Designing a minibinder for a Nitrosocosmicus monooxygenase

The target is an antibiotic biosynthesis monooxygenase from Nitrosocosmicus.

Target sequence: MSTPNNQVRVIVLINAKEGKKQELLDLFMPLINPPRKREGNISYTFNSSIEDPNELLFDEVWESKEAYDKHYNSQESVELRAKVQNLVSKPIEFKLFREITAS

Starting binder sequence: SYLDFLERALAIALRAAREEGLSEDEFARRLPEAQGYSPRSYRDAMLALLAKGPGEGAPEEEVERFLREKVAEIAR

Here is the predicted structure of the unmutated complex.
């Protein structure tokens, strides 16, 4: 069977400025510990790059693009992204994917 | 809330863009470009712009002056 009809994977790449990684981690920790229930979220993990200690990644799976967009545009999400703007060395990347499966 | 601030800042910026002769669509394209974002990241581009400014708690006239200056730069 093909992938679930509406699910999306979201990859968010974040690059910490020199000396700002811990502040970024402190801002993100409440999202991942303890787990927060988010309508339409299937998974939500936060990762550190093995090759670049300042490179961080969210790997998210949502039931639909609409569910992700609701989260992305929420007051909590907007406030968080505003707070991180001076902590990153380059623009945060948001990339949306559909899973490709074998039939 | 910061969301209210963002929405008000967007309204100010769009008004300033129209005064500079930019359509809403053209401004929506240029703002992300100026901040290094893709066009679909319009709201994050505005957040990045606001982070360079006087902040949420600053006087309204100071925020508006900042936004008008930046929009004029984008329009050039």
């Amino acid at each position: 069977m093909s992938t679930p009809n509406n699910q999306v994977r979201v990859i968010v790449l974040i690059n910490a400025k020199e000396g700002k990684k811990q502040e970024l981690l402190d801002l993100f920790m409440p999202l991942i510990n303890p787990p927060r229930k988010r309508e339409g979220n299937i998974s939500y993990t936060f990762n550190s790059s093995i090759e670049d200690p300042n490179e961080l990644l969210f790997d998210e799976v949502w039931e639909s693009k609409e569910a992700y967009d609701k989260h992305y545009n929420s007051q909590e999400s907007v406030e968080l992204r505003a707070k991180v703007q001076n902590l990153v060395s380059k623009p945060i990347e948001f990339k949306l994917f559909r899973e490709i499966t074998a039939s | 809330s910061y969301l209210d601030f963002l929405e008000r800042a967007l309204a100010i910026a769009l008004r300033a863009a129209r005064e500079e002769g930019l359509s809403e669509d053209e401004f929506a394209r240029r703002l992300p470009e100026a901040q290094g974002y893709s066009p679909r990241s319009y709201r994050d581009a505005m957040l990045a712009l606001l982070a360079k400014g006087p902040g949420e708690g600053a006087p309204e006239e100071e925020v508006e002056r900042f936004l008008r200056e930046k929009v004029a730069e984008i329009a050039r």

Nothing here is measured experimentally; all structures and binding effects are computational predictions.

1. Problem: What is the likely effect of the binder substitutions S1N, L3R and D44A? Solution: Likely a large loss in binding, so the starting design remains the current lead. In that design, S1 and L3 rest against target Q75, while D44, in helix 3, hydrogen-bonds to target Y72 and forms a salt bridge with target R81. Alanine can make neither bond, which may explain the loss, but the candidate has no reliable modelled position on the target.

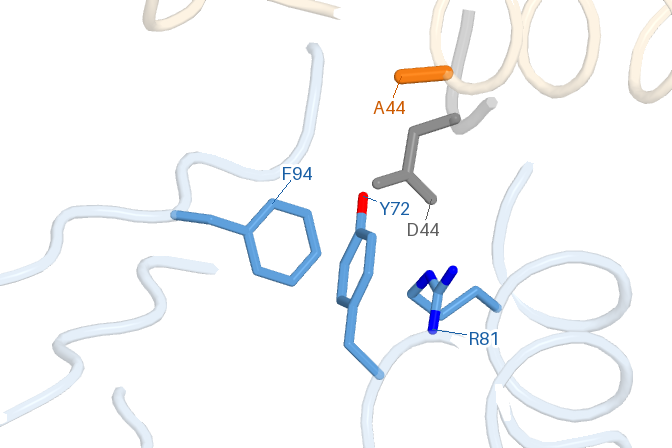
D44A overlaid on the earlier pose near target Y72, R81 and F94, with the old side chain gray, the new one orange and target residues blue. Each close-up shows one of several predicted models, with close polar atoms joined by dashes; some don't hold up in repeat predictions, and the text doesn't count them.

2. Problem: Do R43K and D44Q reduce binding to the target? Solution: Yes, predicted binding falls sharply, and the candidate is set aside. In the current lead, R43 hydrogen-bonds to target N73. Lysine keeps the charge but has fewer hydrogen-bond donors, and glutamine at 44 removes the charge that pairs with target R81. Either could matter, and no dependable complex emerges to distinguish them.

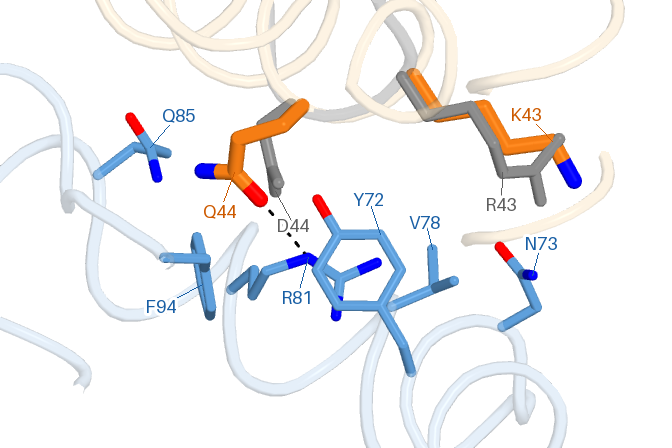
D44Q and R43K with target Y72, N73, R81 and F94.

3. Problem: Is binding gained or reduced with L3M, R40E and K52E? Solution: Gained, by prediction, and all three enter the current lead. Binder M3 keeps leucine's contact with target Q75 and also reaches target V78, plausibly because its longer, flexible side chain suits that nonpolar surface. R40E gives up a hydrogen bond to the backbone of target F94, and binder S1 loosens from target Q75. Position 52 has no stable target contact before or after. Methionine offers the most visible explanation, but it is not tested alone.

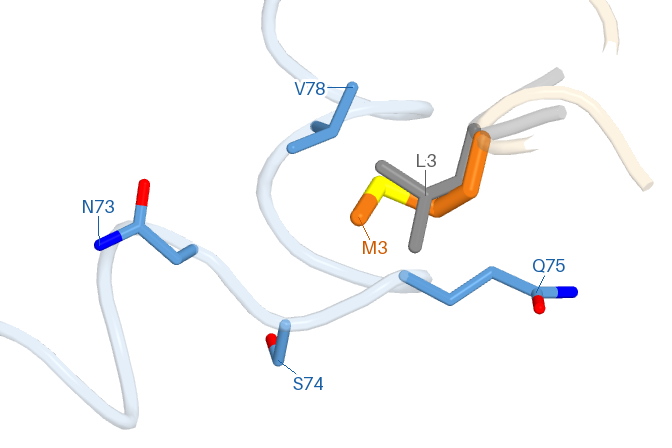
L3M with target N73, S74, Q75 and V78.

4. Problem: How does the candidate with S41M and D44E bind compared with the current lead? Solution: It is predicted to bind far more weakly and is dropped. Binder S41 only grazes target F94, while D44 lies against it and bonds to target Y72 and R81. Glutamate keeps the charge but adds a carbon, so it may overshoot those partners, or methionine may crowd the site. The new arrangement is too uncertain to tell.

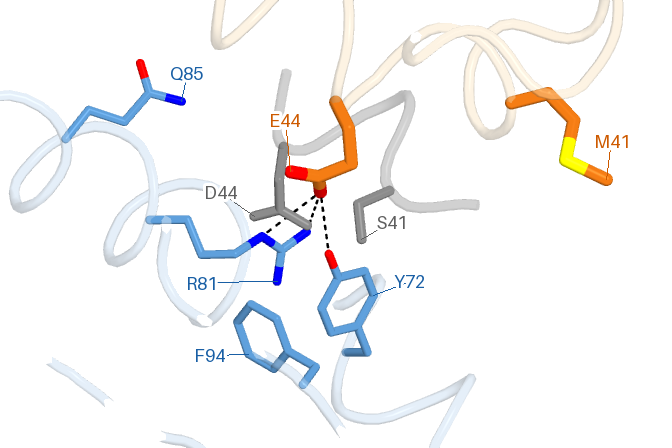
D44E and S41M with target Y72, R81, Q85 and F94.

5. Problem: Are L6I, L47Q and A51N likely to strengthen binding? Solution: No, they probably weaken it greatly; no credible complex is found, and the current lead stays. Binder L6 merely brushes target V78, but L47 nestles among target V78, R81, A82 and Q85. Binder A51 sits against target Q85, and its backbone hydrogen-bonds to target N86. Polar glutamine may suit the leucine's patch poorly, and asparagine may need more room than alanine has.

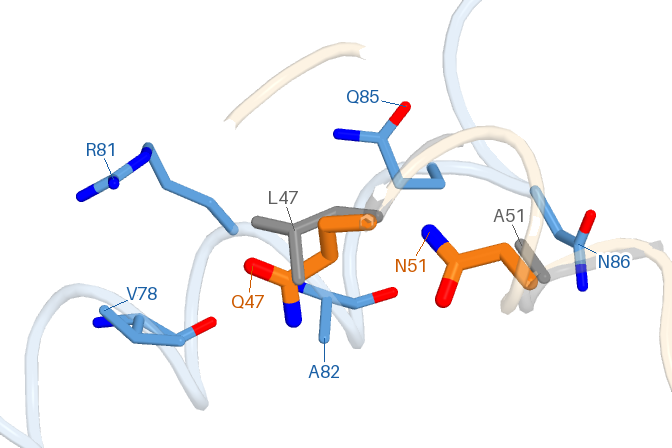
L47Q and A51N overlaid on the earlier pose, with target V78, R81, A82, Q85 and N86.

6. Problem: Should we worry about what S1D, S41L and L47E do to binding? Solution: Yes, binding is predicted to worsen greatly, so none is kept. Binder S1 and S41 make only glancing contact with target Q75 and F94, respectively. L47E is the likelier cause, since it would put a charge beside nonpolar target V78 and A82, although the candidate cannot be placed well enough to check.

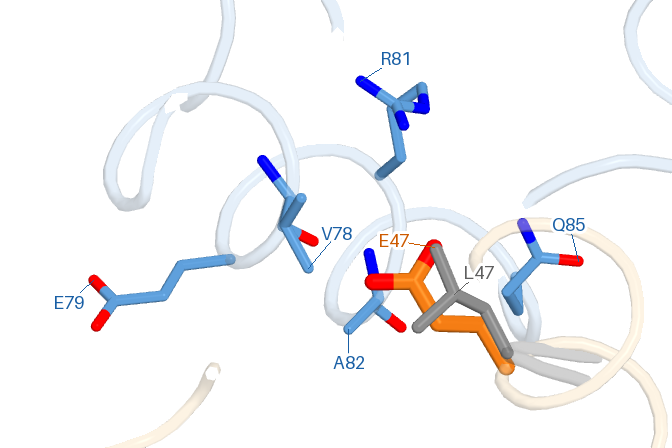
L47E overlaid on the earlier pose, with target V78, E79, R81, A82 and Q85.

7. Problem: What is the likely effect of L6F, S41D and D44S? Solution: Likely a large loss, leaving the current lead in place. Binder L6 and S41 touch the target only lightly, whereas serine at 44 forfeits the salt bridge to target R81. An aspartate at 41 apparently cannot stand in for it in this combination, though the new contacts are unresolved.

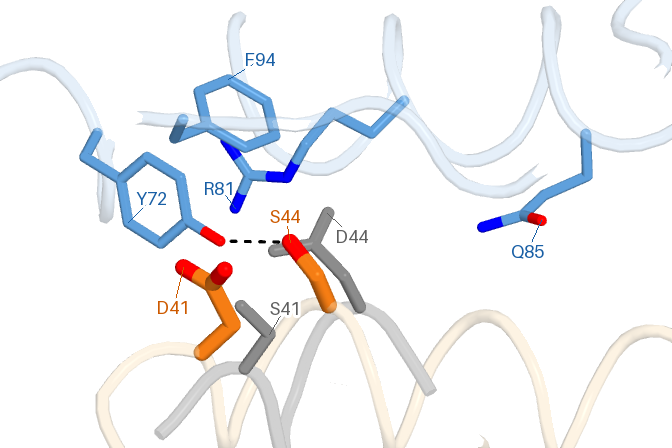
D44S and S41D with target Y72, R81, Q85 and F94.

8. Problem: Do Q35Y and S41N reduce binding to the target? Solution: No, they increase predicted binding greatly, and both join the current lead. Where serine only skimmed target F94, binder N41 settles against it and hydrogen-bonds to target Y72. The amide seems to have the reach and polarity to engage two aromatic residues that binder D44 also contacts. Position 35 remains in faint contact with target P91, so the contacts point to S41N, although the pair is not separated.

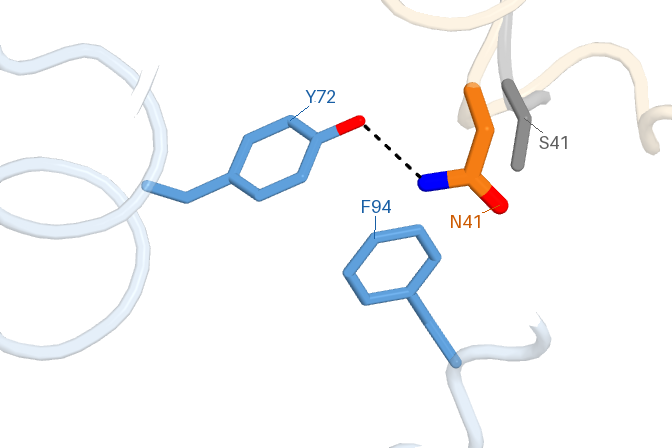
S41N with target Y72 and F94.

9. Problem: Is binding gained or reduced with R43L, M46F and E69R? Solution: A gain is predicted, and all three are carried forward. By now binder R43 only brushes target N73 and V78; L43 lightly touches these as well as target Y72 and R81. Positions 46 and 69 make no lasting target contact in either design. Removing a positive charge near target R81 might help, but the contacts do not explain the gain.

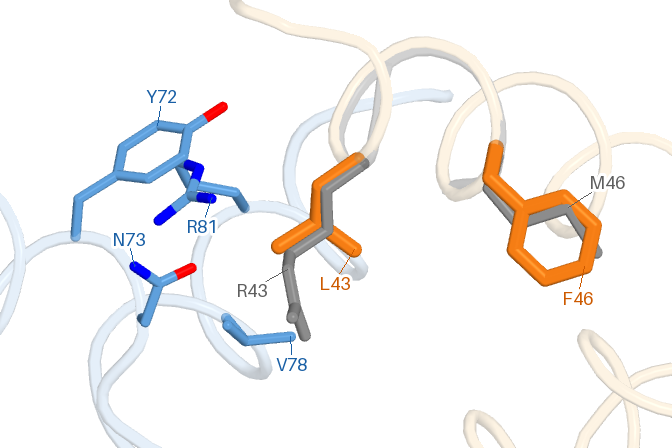
R43L and M46F with target Y72, N73, V78 and R81.

10. Problem: How does the candidate with Y2K, L43Y and L47F bind compared with the current lead? Solution: It is expected to bind much more weakly and is discarded. Binder K2 keeps tyrosine's contacts with target E79 and A82 and adds target K83, F47 keeps leucine's partners, and Y43 loses touch with the target. Helix 1 gains contacts through M3 and L6, but binder D44 stops packing against target Y72, and binder A51 loses its backbone bond to target N86. The bulkier rings may shift helix 3 out of its close fit.

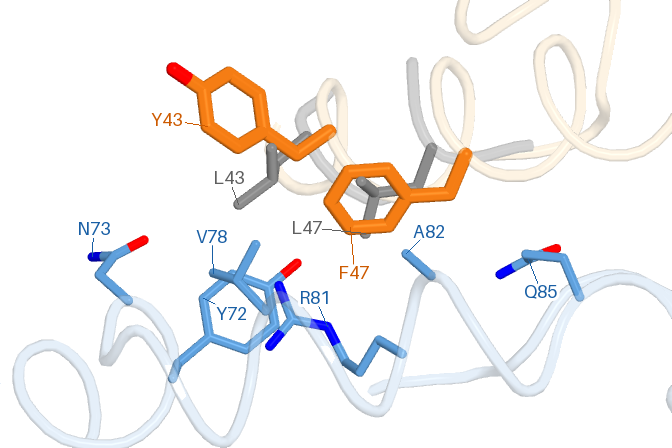
L47F and L43Y with target Y72, V78, R81, A82 and Q85.

11. Problem: Are M3Q and A51T likely to strengthen binding? Solution: No, they probably weaken it severely, and neither is kept. Binder Q3 loses methionine's hold on target Q75 and V78, suggesting that similar length cannot replace nonpolar character. Binder T51 only grazes target A82 and Q85 and lacks the bond to target N86, perhaps because its branched side chain prevents a close approach. Binder D44 also loses its packing against target Y72.

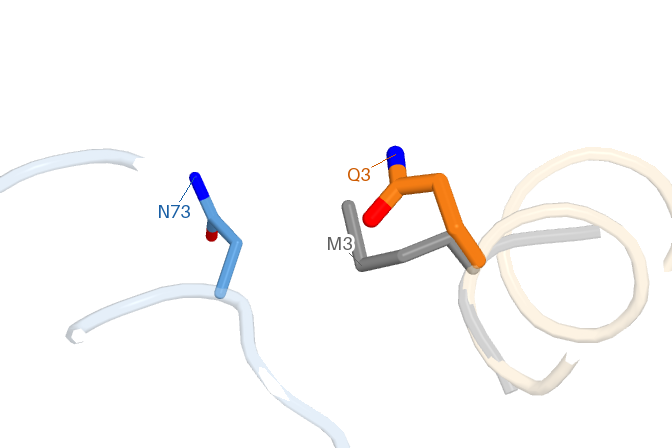
M3Q near target N73, with the old binder overlaid on the new pose.

12. Problem: Is there reason for concern about binding with M3H, D44K and L47I? Solution: Yes, binding is predicted to be far worse, and the current lead stands. Lysine at 44 would face target R81 with a like charge where there was a salt bridge. Histidine and isoleucine also reshape two side chains that lie against target V78. With no trustworthy bound structure, repulsion is only a plausible cause.

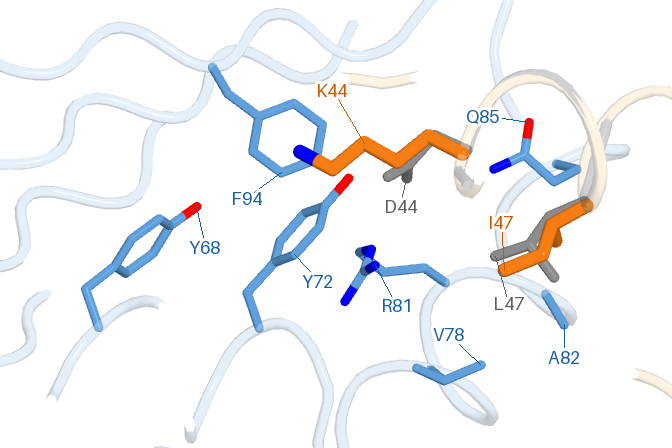
D44K and L47I overlaid on the earlier pose, with target Y72, V78, R81 and F94.

13. Problem: What is the likely effect of G36A, A48E and A51S? Solution: Likely a large loss in binding, so the candidate is dropped. Positions 36 and 48 keep their marginal contacts with target P91 and Q85, respectively. Binder S51 still meets target Q85 and hydrogen-bonds to target N86, as alanine's backbone did. However, binder Y37 loses its hydrogen bond to target Q85. Slightly larger neighbors may disturb that tyrosine, though which one is responsible is unclear.

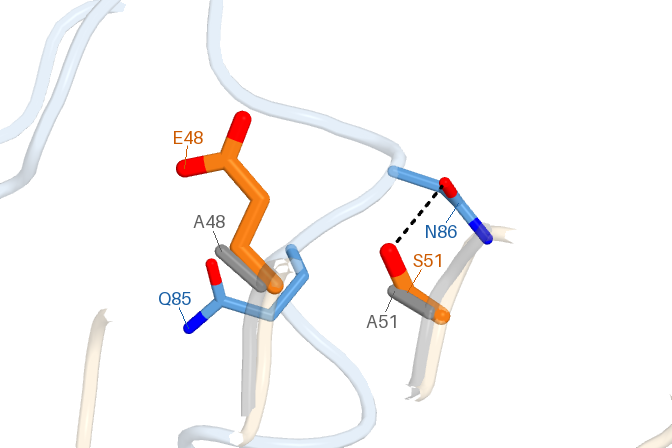
A51S and A48E with target Q85 and N86.

14. Problem: Do E40I, N41L and A51P reduce binding to the target? Solution: Yes, computed binding drops steeply, with no convincing complex, and the current lead is retained. Binder E40 hardly touches target Y72, but N41 hydrogen-bonds to it, which leucine's side chain cannot do. Proline tends to distort helices and may displace the backbone at 51 that bonds to target N86.

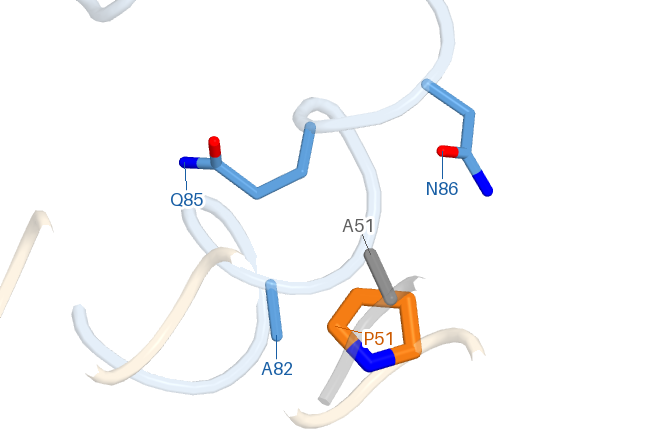
A51P with target A82, Q85 and N86.

15. Problem: Is binding gained or reduced with M3L, G36P and N41Q? Solution: Greatly reduced, by prediction, so none is adopted. Binder L3 still contacts target Q75 and V78, and position 36 still skims target P91. Binder Q41 loses asparagine's bond to target Y72 and only brushes target F94, while binder D44 stops packing against both rings. Binder S1 gains a hydrogen bond to target Q75, but binder E56 approaches the like-charged target E79. Glutamine's extra carbon may be unsettling the site shared by positions 41 and 44.

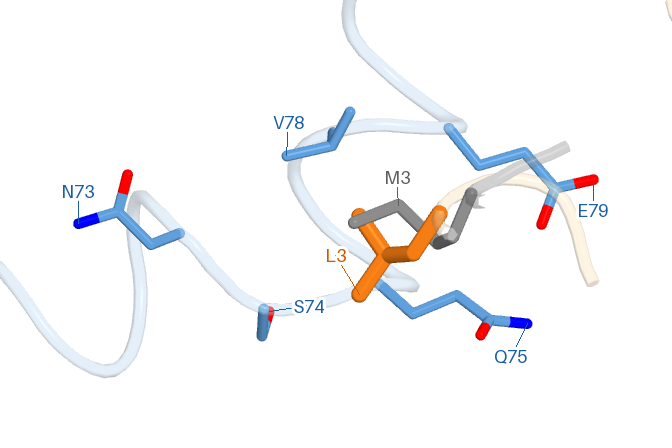
M3L with target Q75, V78 and E79.

16. Problem: How does the candidate with N41F, L47W and A51T bind compared with the current lead? Solution: Its modelled binding is far weaker, and it is set aside. Phenylalanine cannot supply asparagine's hydrogen bond to target Y72, and tryptophan and threonine add bulk where binder L47 and A51 meet target Q85. Crowding is a reasonable guess, but the bound geometry is undetermined.

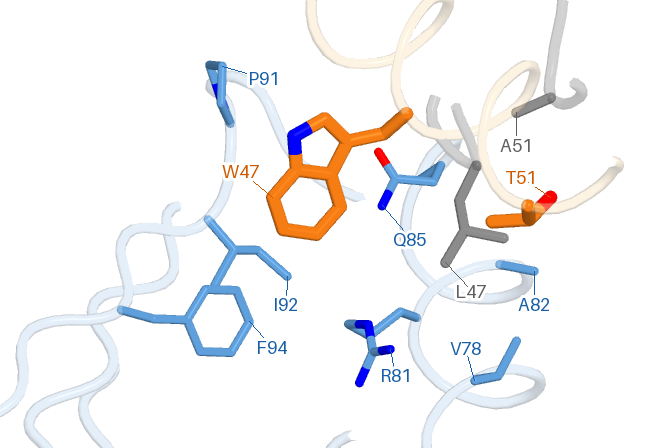
L47W and A51T with target V78, R81, A82 and Q85.

17. Problem: Are Y37G, E40D and L47Q likely to strengthen binding? Solution: No, a large loss is predicted, and the current lead is unchanged. Binder Y37 lies against target P91 and I92 and hydrogen-bonds to target Q85 and the I92 backbone. Glycine removes that whole side chain, L47Q again makes a nonpolar contact polar, and E40D shortens a marginal one. The first two seem the likelier causes, though the candidate cannot be reliably positioned.

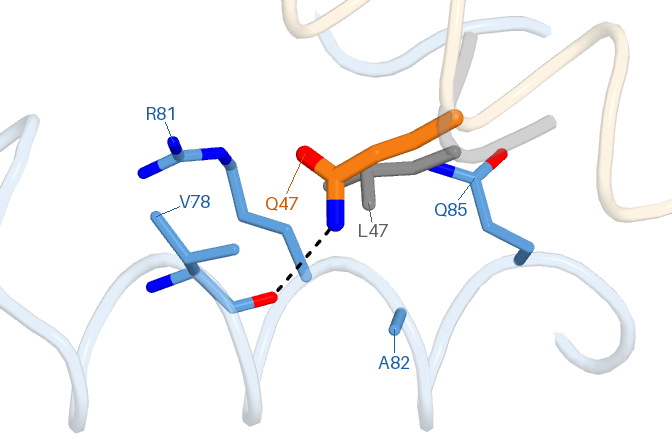
L47Q with target V78, R81, A82 and Q85.

18. Problem: Should we worry about binding with G36L, D44Y and A48S? Solution: Yes, it is predicted to worsen sharply, and none is carried forward. Binder G36 and A48 scarcely touch the target. Tyrosine at 44, however, puts a large neutral ring where a compact acid fits among target Y72, R81 and F94. That mismatch could explain why no dependable complex appears.

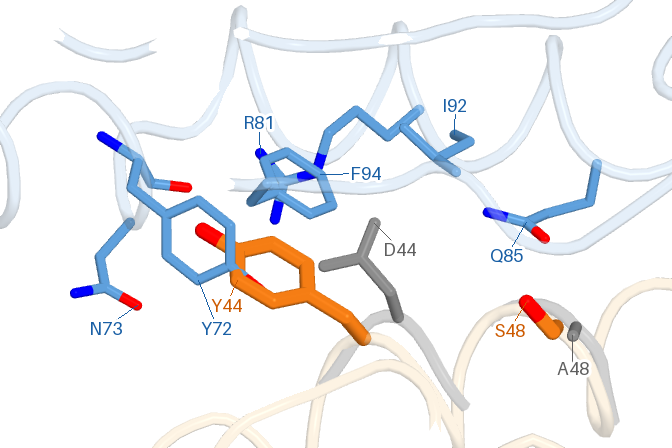
D44Y and A48S overlaid on the earlier pose, with target Y72, R81, Q85 and F94.

The best design overall is candidate 9: SYMDFLERALAIALRAAREEGLSEDEFARRLPEAYGYSPENYLDAFLALLAEGPGEGAPEEEVERFLRRKVAEIAR

It carries L3M, Q35Y, R40E, S41N, R43L, M46F, K52E and E69R. Its interface is confidently modelled, and it is predicted to bind far better than the starting design.

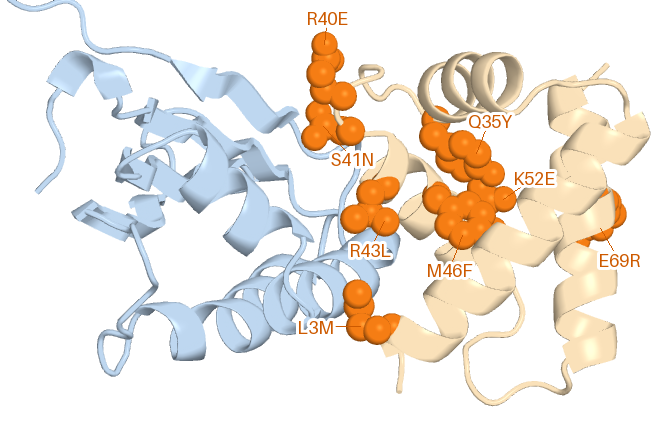
The whole final complex, with the target pale blue, the binder pale orange and side chains that differ from the start as orange spheres.

What does this target want from a binder? Because the substitutions come in groups, each preference is an inference. The predictions favor a short acid at binder position 44 to pair with target R81, and an asparagine at 41 to share target Y72 and F94 with it. Along the target helix, they favor methionine at 3 against target Q75 and V78, leucine at 47 between target V78 and Q85, and a small alanine at 51 whose backbone reaches target N86. Binder tyrosines complete the interface, Y2 on target E79 and A82, and Y37 on target Q85, P91 and I92.

The predictions disfavor every candidate that replaces binder D44, L47 or A51, even with close relatives such as glutamate, isoleucine or serine. They also argue against polar side chains at 3 and 47, anything larger than asparagine at 41, and changes that cost binder Y37 its hydrogen bonds.